# Tuning a nanobody against a bacterial glyoxalase-family protein

The target is a bacterial glyoxalase/bleomycin resistance protein/dioxygenase.

Target sequence: MLAIPTGSEPRARDFYGGLLGLTEQVKPPNLARRGGLWFTLGDRELHLGIDPEFRPARKAHVAILVPSLAELRAKLEAGRVRVWTDEPLPGMDRFYAEDPFGNRLEFLQPLAVPDR

Starting nanobody, numbered sequentially along its chain: QVQLQESGGGLVQAGGSLRLSCAAAGRSLSNYDSGWFRQAPGKEREFVGTMWAGVDGTYYADSVKGRFIISRDNAKNTVYLQMNSLKPEDTAVYYCAATRGLFLRRAESPYWGQGTQVTVSS

This is the structural model for those sequences.
């Protein structure tokens, strides 16, 4: 689960739903009153939880395998998202990105000819 | 939910141009990354290019960059592929595709059209 600021659901929806293209899930009624957003991430879910004292974690981050790392990087750069690289990960190509709230995301693809 | 139908394929001489259309039914393409793949006989399907949802921009395979242009007509719910300076190597079945995101599992498929044949003769 990632934390997001109070009232940030519209900005989170634009980034995760719009730019990243994740499908938003309907939250169970007993959880809907707390705010936040759920998205589908393959066969798993990405939960964005409201934290009134939000501070982005400096070390903890979400890691996501993607079908085309080069295309995703180009799309994020066109959307003016901060992206950067770090030490090589054996067997993987990767980059980091920052969501609108300062959360770190890691995107990965196995080293090979990029998938379509 | 989204049905895609390609048209505009055919036979064209090398150096010529051709425009493919992909008409969508069911849902608006405005919320989908939409684009084109192709498959030559005996080869794997390869990426050609995409037009993004959520941000203005396109992304092309190196082999077609500068020669192919993707555009969209939202009123017609149609995405186009303008192919210029065609080469015999561009001969393939061209498939339209639409997807909501770049993070789908490998096992999940985008929506695909039926394909349209493009043949480039020398």
């Amino acid at each position: 689960m990632l934390a997001i600021p109070t009232g940030s659901e519209p900005r989170a929806r634009d980034f995760y739903g719009g730019l990243l293209g994740l499908t938003e899930q309907v939250k169970p009624p007993n959880l809907a009153r707390r705010g936040g957003l759920w998205f589908t991430l393959g066969d798993r879910e990405l939960h964005l939880g409201i934290d009134p004292e939000f501070r982005p974690a400096r070390k903890a981050h979400v890691a996501i395998l993607v079908p085309s790392l080069a295309e995703l990087r180009a799309k994020l750069e066109a959307g003016r998202v901060r992206v950067w690289t770090d030490e090589p990960l054996p067997g993987m190509d990767r980059f980091y990105a920052e969501d609108p709230f300062g959360n770190r995301l890691e995107f990965l693809q196995p080293l090979a000819v990029p998938d379509r | 939910q989204v049905q895609l139908q390609e048209s505009g394929g055919g036979l064209v001489q090398a150096g010529g141009s051709l425009r493919l259309s992909c008409a969508a039914a069911g849902r608006s393409l405005s919320n989908y990354d939409s684009g084109w793949f192709r498959q030559a006989p005996g080869k794997e399907r390869e990426f050609v290019g995409t037009m993004w949802a959520g941000v203005d921009g396109t992304y092309y395979a190196d082999s077609v960059k500068g020669r192919f242009i993707i555009s969209r007509d939202n009123a017609k719910n149609t995405v186009y592929l303008q192919m210029n300076s065609l080469k015999p190597e561009d001969t393939a079945v061209y498939y339209c595709a639409a997807t909501r995101g770049l993070f789908l599992r490998r096992a999940e498929s985008p929506y695909w059209g039926q394909g349209t044949q493009v043949t480039v003769s020398s």

Nothing here is measured in a lab: every structure and every outcome is a computed prediction.

## Step 1: Binder positions 54, 59 and 100

The first step changes glycine 54 to proline, tyrosine 59 to alanine and arginine 100 to aspartate. In their presence, predicted binding appears greatly diminished.

In the baseline, the best design so far, Tyr59 of CDR2 lies against the target's helical Ala70, Glu71 and Ala74. Gly54 in CDR2 and Arg100 in CDR3 only graze the target. Alanine removes a broad ring, proline restricts the backbone and aspartate reverses a charge. Any of these could matter, and the variant has no reliable pose to inspect.

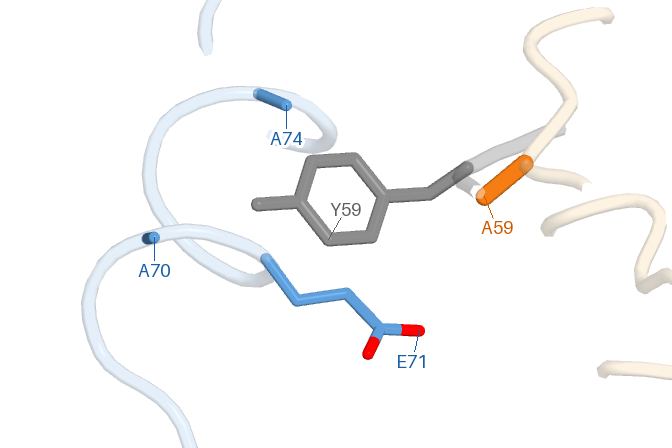
Tyrosine 59 to alanine beside target Ala70, Glu71 and Ala74, with the old side chain gray, the new one orange and the target's residues blue. In every panel, a dashed line is a polar contact in that particular model; some don't hold up in repeat predictions, and the text doesn't count them.

## Step 2: Binder positions 56, 59 and 100

This step changes aspartate 56 to leucine, tyrosine 59 to serine and arginine 100 to leucine. The combination seems strongly unfavorable to predicted binding.

Asp56 in CDR2 only brushes target Ala78, so it has little direct contact to lose. Serine keeps a hydroxyl at 59 but cannot cover the helix as a ring does. That may explain the uncertain pose, although Arg100 is again lost alongside it.

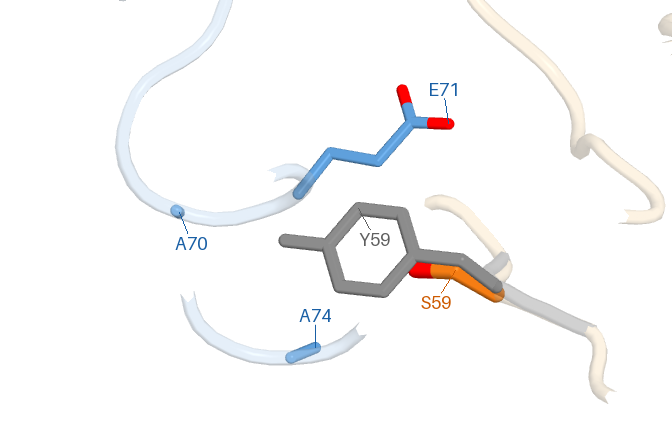
Tyrosine 59 to serine, overlaid on the baseline pose near target Ala70, Glu71 and Ala74.

## Step 3: Binder positions 50, 105 and 108

The substitutions are threonine 50 to valine, arginine 105 to isoleucine and glutamate 108 to glycine. The binding outlook is likely negative.

Position 50 in CDR2 grazes target Glu71 both before and after. In CDR3, Ile105 gains faint contact with target Leu41, Val66 and Pro67, while position 108 loses its faint contact with Gly42. These small shifts do not explain the decline, and the baseline stays.

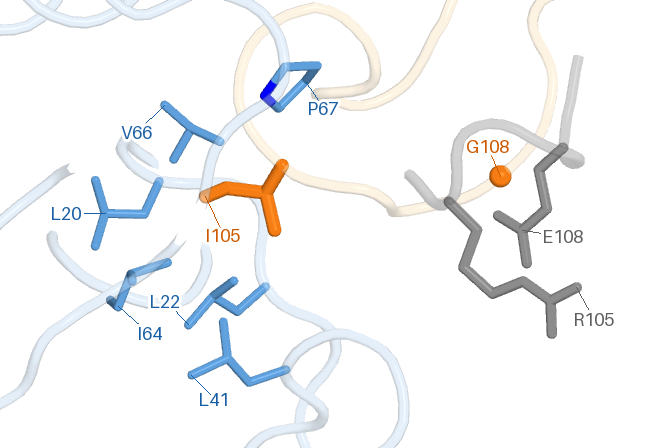
Arginine 105 to isoleucine and glutamate 108 to glycine, with the old binder overlaid on the new pose near target Leu41, Ile64, Val66 and Pro67.

## Step 4: Binder positions 28, 52 and 103

Here the changes are serine 28 to threonine, tryptophan 52 to phenylalanine and phenylalanine 103 to threonine. With these in place, the binder is predicted to far outperform the baseline.

Position 28 in CDR1 makes no lasting contact in either form. In CDR2, Phe52 gives up tryptophan's hydrogen bond to target Glu71 but still rests on Ala74 and Lys75. In CDR3, Phe103 lies against the target's hydrophobic Leu22, Leu41, Ile64 and Val66. Its replacement, Thr103, sits instead against Ser68, Glu71 and Leu72 and hydrogen-bonds to the Ser68 backbone.

The neighbors move too. Binder Leu102 trades target Leu72 for Pro67, Leu104 gains a backbone hydrogen bond to Glu71, and Arg105 meets Ser68. Smaller side chains may let CDR3 settle more closely, though no single substitution can be credited. All three are carried forward.

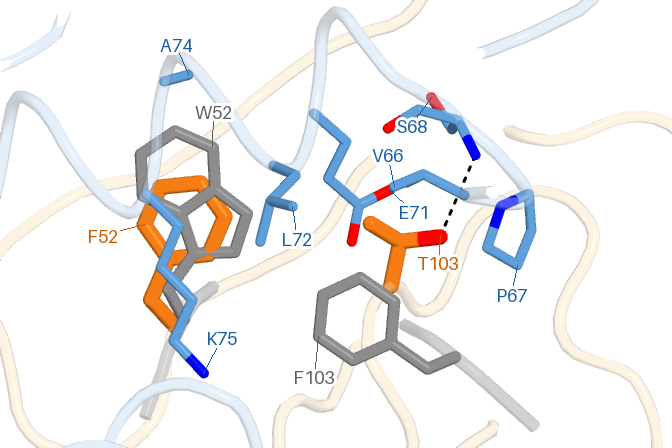
Phenylalanine 103 to threonine and tryptophan 52 to phenylalanine, with the old binder overlaid on the new pose near target Ser68, Glu71, Leu72, Ala74 and Lys75.

## Step 5: Binder positions 55, 101 and 102

This step changes valine 55 to threonine, glycine 101 to threonine and leucine 102 to isoleucine. In their presence, modelled binding appears sharply diminished.

Val55 in CDR2 meets a nonpolar patch of target Leu19, Ala78 and Gly79, where a hydroxyl may be unwelcome. In CDR3, Gly101 skims target Leu20 and Gly21, and Leu102 contacts Leu20, Val66 and Pro67. Two adjacent residues that branch near the backbone could distort this loop, but no trustworthy pose emerges to check.

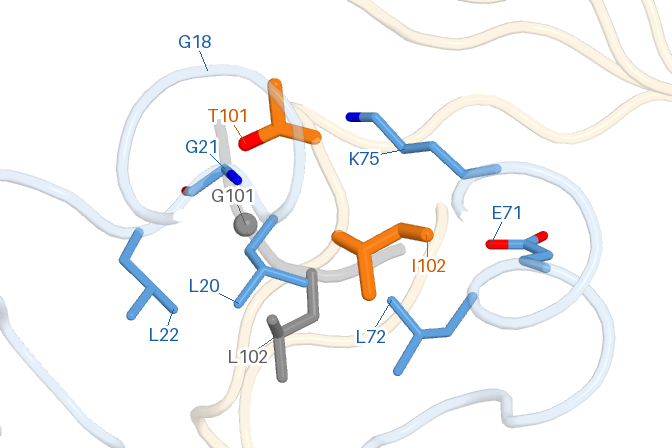
Leucine 102 to isoleucine and glycine 101 to threonine near target Leu20, Gly21, Leu22 and Leu72.

## Step 6: Binder positions 31, 102 and 106

The substitutions are asparagine 31 to threonine, leucine 102 to isoleucine and arginine 106 to serine. Together they seem unfavorable to predicted binding.

Position 31 in CDR1 stays out of steady contact. Ile102 shifts to target Leu22 and Leu72 and makes a backbone hydrogen bond to Lys75. Ser106 in CDR3 keeps arginine's contact with target Pro67 and bonds to the Ser68 backbone, while binder Thr103 leaves Ser68 and bonds to Glu71. The new hydrogen bonds apparently do not make up for the displaced packing.

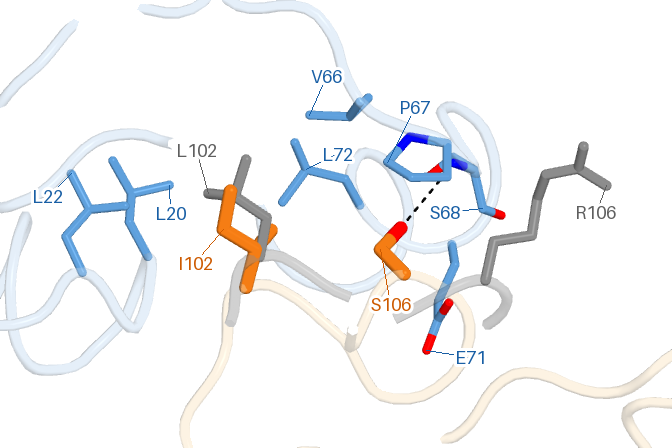
Leucine 102 to isoleucine and arginine 106 to serine near target Leu22, Val66, Pro67, Ser68 and Leu72.

## Step 7: Binder positions 55 and 106

This pair is valine 55 to phenylalanine and arginine 106 to leucine. The binding outlook is likely very negative.

Phenylalanine keeps position 55 hydrophobic but may be too large for the spot against target Ala78 and Gly79. Leucine removes the reach and charge of Arg106 beside target Pro67. The model cannot place this variant with confidence, so both explanations remain inferences.

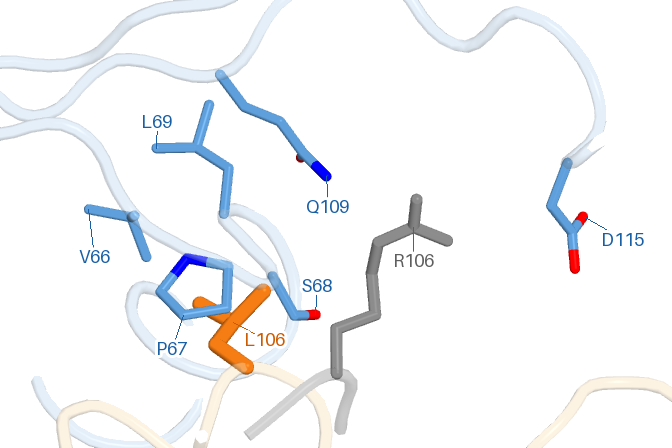
Arginine 106 to leucine, overlaid on the baseline pose near target Val66, Pro67, Ser68 and Asp115.

## Step 8: Binder positions 55, 101 and 104

The changes are valine 55 to tyrosine, glycine 101 to tyrosine and leucine 104 to tyrosine. With them in place, the binder is expected to fall far below the baseline.

Three large rings arrive at once, and no dependable pose results. They may crowd the target's Leu19 and Leu20, or disturb the backbone hydrogen bond from Leu104 in CDR3 to target Glu71.

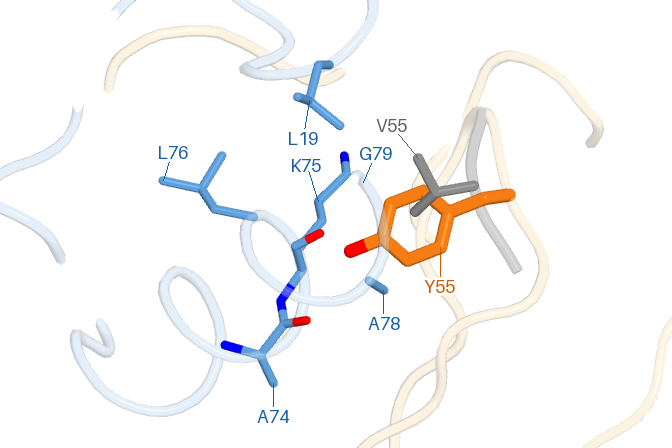
Valine 55 to tyrosine, overlaid on the baseline pose near target Leu19, Lys75, Ala78 and Gly79.

## Step 9: Binder positions 53 and 106

This step changes alanine 53 to tryptophan and arginine 106 to tryptophan. In their presence, predicted binding appears much weaker.

Ala53 in CDR2 just reaches target Lys75, whereas Trp53 rests on Gly18. Trp106 adds target Val66 to the Pro67 contact, and binder Arg105 meets Glu71. However, binder Leu102 loses Pro67 and Thr103 loses its bond to the Ser68 backbone. The bulky rings seem to gain their contacts at the expense of the loop's fit.

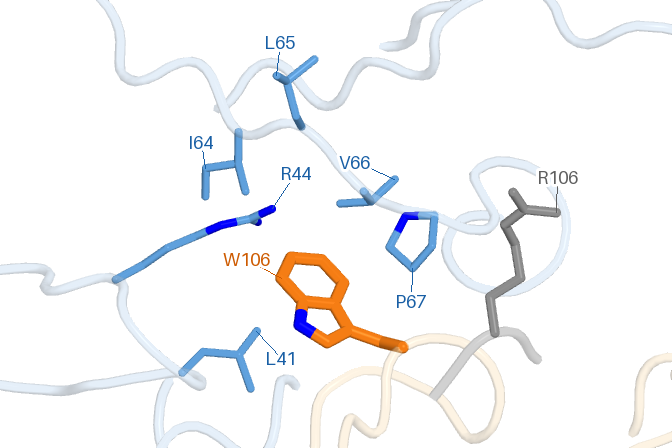
Arginine 106 to tryptophan, with the old binder overlaid on the new pose near target Ile64, Val66 and Pro67.

## Step 10: Binder positions 101, 102 and 106

The substitutions are glycine 101 to histidine, leucine 102 to isoleucine and arginine 106 to glutamate. This set seems highly unfavorable to modelled binding.

His101 skims target Leu20 and Gly21 no more closely than glycine does, and Glu106 keeps only a faint hold on Pro67. As in step 6, Ile102 moves to target Leu22 and Leu72 while Thr103 leaves Ser68. The repeat suggests that isoleucine reseats the loop, although both variants also lack Arg106.

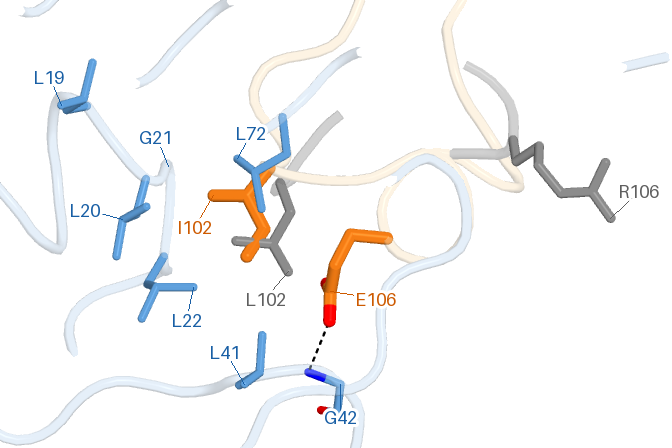
Leucine 102 to isoleucine and arginine 106 to glutamate near target Leu20, Leu22, Leu41 and Leu72.

## Step 11: Binder positions 50, 103 and 104

Here the changes are threonine 50 to alanine, threonine 103 to glutamate and leucine 104 to phenylalanine. The binding outlook is likely strongly negative.

In this baseline all three positions engage target Glu71: Thr50 by a hydrogen bond, Thr103 by packing and Leu104 through the backbone. Alanine removes a hydroxyl, and glutamate could put a repelling charge beside Glu71. The variant's pose is too uncertain to confirm either effect.

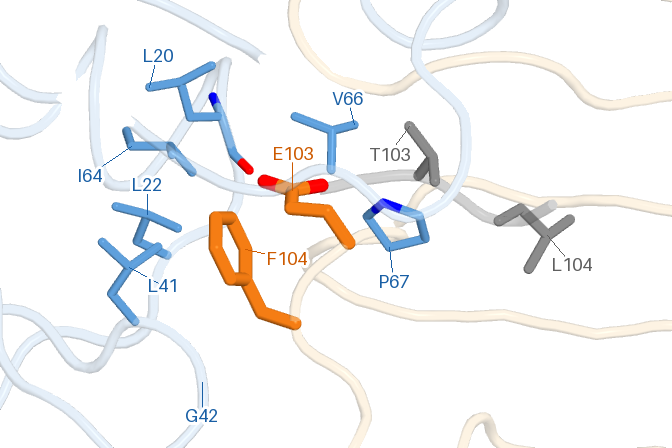
Threonine 103 to glutamate and leucine 104 to phenylalanine, overlaid on the baseline pose near target Leu22, Leu41, Ile64 and Val66.

## Step 12: Binder positions 54 and 102

This pair is glycine 54 to asparagine and leucine 102 to methionine. With both in place, the binder is predicted to outperform the baseline.

Gly54 has no lasting contact, whereas Asn54 hydrogen-bonds to the backbone of target Gly18. Met102 keeps target Val66 and Pro67, exchanges Leu20 for Leu22, and reaches the strand residues Ile64 and Phe107. It also makes a backbone hydrogen bond to Lys75. A flexible, unbranched chain plausibly extends further into this hydrophobic cluster.

Binder Thr103 loses its bond to the Ser68 backbone, so that bond appears dispensable. The two substitutions share the credit and enter the baseline.

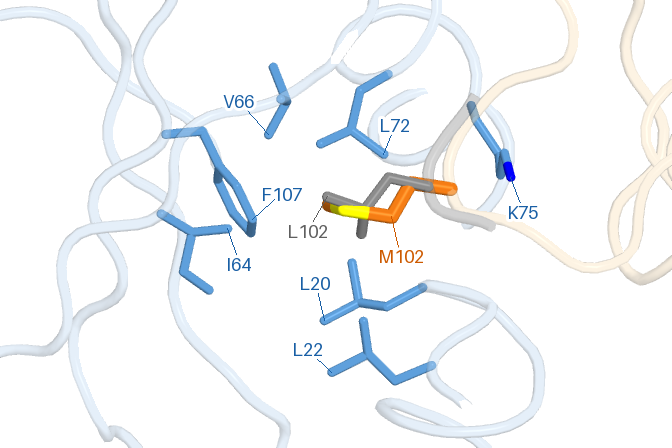
Leucine 102 to methionine among target Leu22, Ile64, Val66, Lys75 and Phe107.

## Step 13: Binder positions 52 and 105

This step changes phenylalanine 52 to methionine and arginine 105 to tyrosine. In their presence, computed binding appears greatly reduced.

Arg105 now forms a salt bridge with target Asp115, rests on Ser68 and makes a backbone hydrogen bond to Glu71. Tyrosine cannot supply the charge, and methionine lacks the flat face that Phe52 lays over target Ala74, Lys75 and Ala78. Either loss could account for the lack of a clear pose.

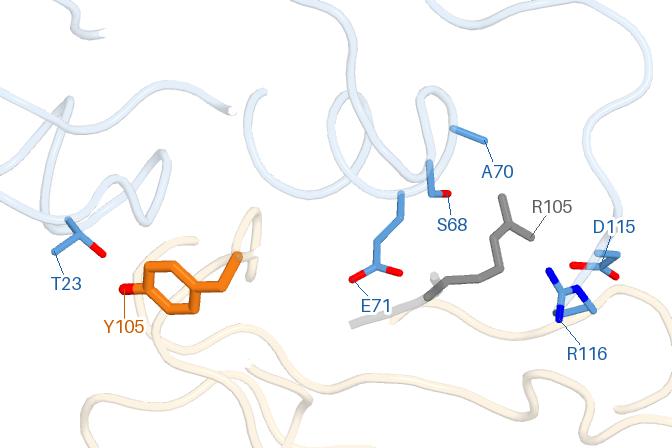
Arginine 105 to tyrosine, overlaid on the baseline pose near target Ser68, Glu71 and Asp115.

## Step 14: Binder positions 52 and 104

The substitutions are phenylalanine 52 to leucine and leucine 104 to phenylalanine. The swap seems very unfavorable to predicted binding.

Both positions stay hydrophobic, yet the binder cannot be placed reliably, which points to shape. The target helix may favor a ring at 52. Alternatively, a ring at 104 may upset the backbone bond to target Glu71, as it may in steps 8 and 11.

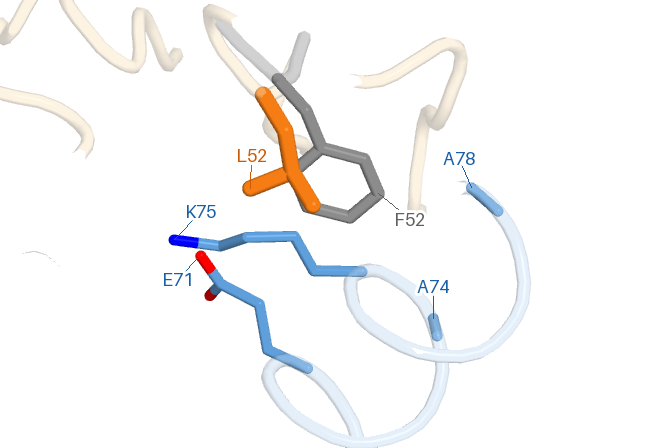
Phenylalanine 52 to leucine, overlaid on the baseline pose near target Glu71, Ala74, Lys75 and Ala78.

## Step 15: Binder positions 59, 100 and 101

The changes are tyrosine 59 to glutamine, arginine 100 to isoleucine and glycine 101 to alanine. The expected binding outlook is sharply negative.

No convincing pose is found. Glutamine lacks the ring that covers target Ala70, Glu71 and Ala74. Arg100 and Gly101 only skim the target around Gly21, but may help shape CDR3. Since Tyr59 and Arg100 always change together, their roles cannot be separated.

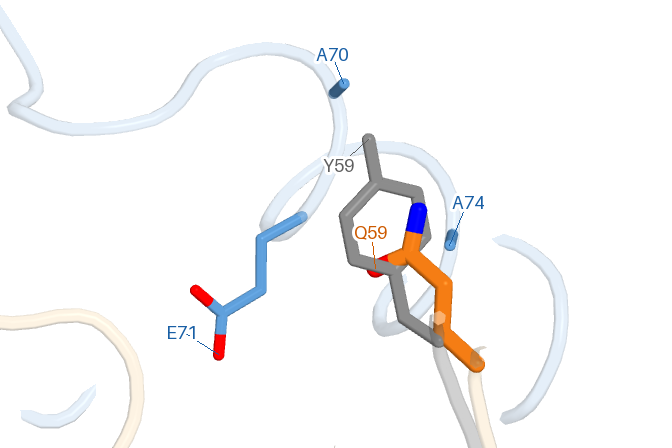
Tyrosine 59 to glutamine beside target Ala70, Glu71 and Ala74.

## Step 16: Binder positions 102, 105 and 106

This step changes methionine 102 to glutamate, arginine 105 to glutamine and arginine 106 to tyrosine. With these in place, the binder is predicted to badly underperform the baseline.

Glutamate would bring a charge into the hydrophobic cluster around target Ile64 and Phe107, and glutamine cannot form the salt bridge to Asp115. Arg106 in this baseline lies against target Pro67 and Val113 and hydrogen-bonds to the backbones of Pro67 and Arg116. With all three altered, the pose is unresolved.

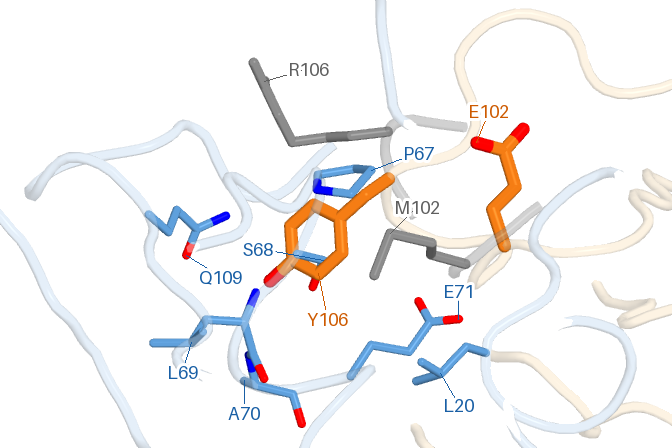
Methionine 102 to glutamate and arginine 106 to tyrosine, overlaid on the baseline pose near target Leu20, Pro67, Ser68 and Glu71.

## Step 17: Binder positions 33 and 106

The substitutions are aspartate 33 to glutamate and arginine 106 to tyrosine. In their presence, predicted binding appears severely diminished.

Asp33 in CDR1 forms a salt bridge with target Lys75 while sitting near the like-charged Glu71, so a longer acid might upset that balance. Tyr106 would remove Arg106's charge repulsion with target Arg116, but may fit poorly along Pro67 and Val113. Without a credible pose, the cause stays open.

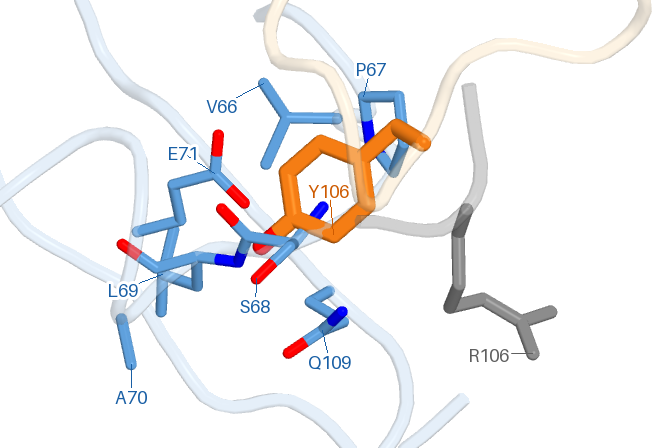
Arginine 106 to tyrosine, overlaid on the baseline pose near target Val66, Pro67 and Ser68.

## What this target wants from a binder

The best design comes from step 12 and carries Thr28, Phe52, Asn54, Met102 and Thr103. Its modelled interface is confident, and it is predicted to bind far better than the starting nanobody.

Final sequence: QVQLQESGGGLVQAGGSLRLSCAAAGRTLSNYDSGWFRQAPGKEREFVGTMFANVDGTYYADSVKGRFIISRDNAKNTVYLQMNSLKPEDTAVYYCAATRGMTLRRAESPYWGQGTQVTVSS

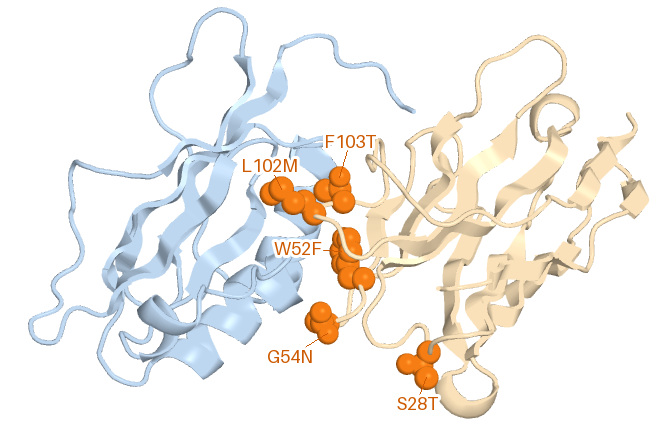
The whole final complex, with the target pale blue, the binder pale orange and the side chains that differ from the start as orange spheres.

Along the target helix from Ala70 to Gly79, the predictions favor rings at binder positions 52 and 59, a compact nonpolar Val55, and Asp33 paired with Lys75. Thr50 rests on target Glu71, and Asn54 offers a hydrogen bond to the Gly18 backbone.

In CDR3, they favor a flexible hydrophobic side chain at 102 that reaches target Leu22, Ile64, Val66 and Phe107, flanked by Gly101 and a small, uncharged Thr103. Leu104 and Arg105 hold target Glu71 through backbone bonds, Arg105 also pairs with Asp115, and Arg106 lies along Pro67 and the target's tail.

The predictions disfavor designs with rings at 53, 55 or 104, isoleucine at 102, acids at 102 or 103, any side chain tried at 101, or the loss of Tyr59 or the arginines at 100, 105 and 106. Because every step changes several residues, these preferences are inferred from combinations.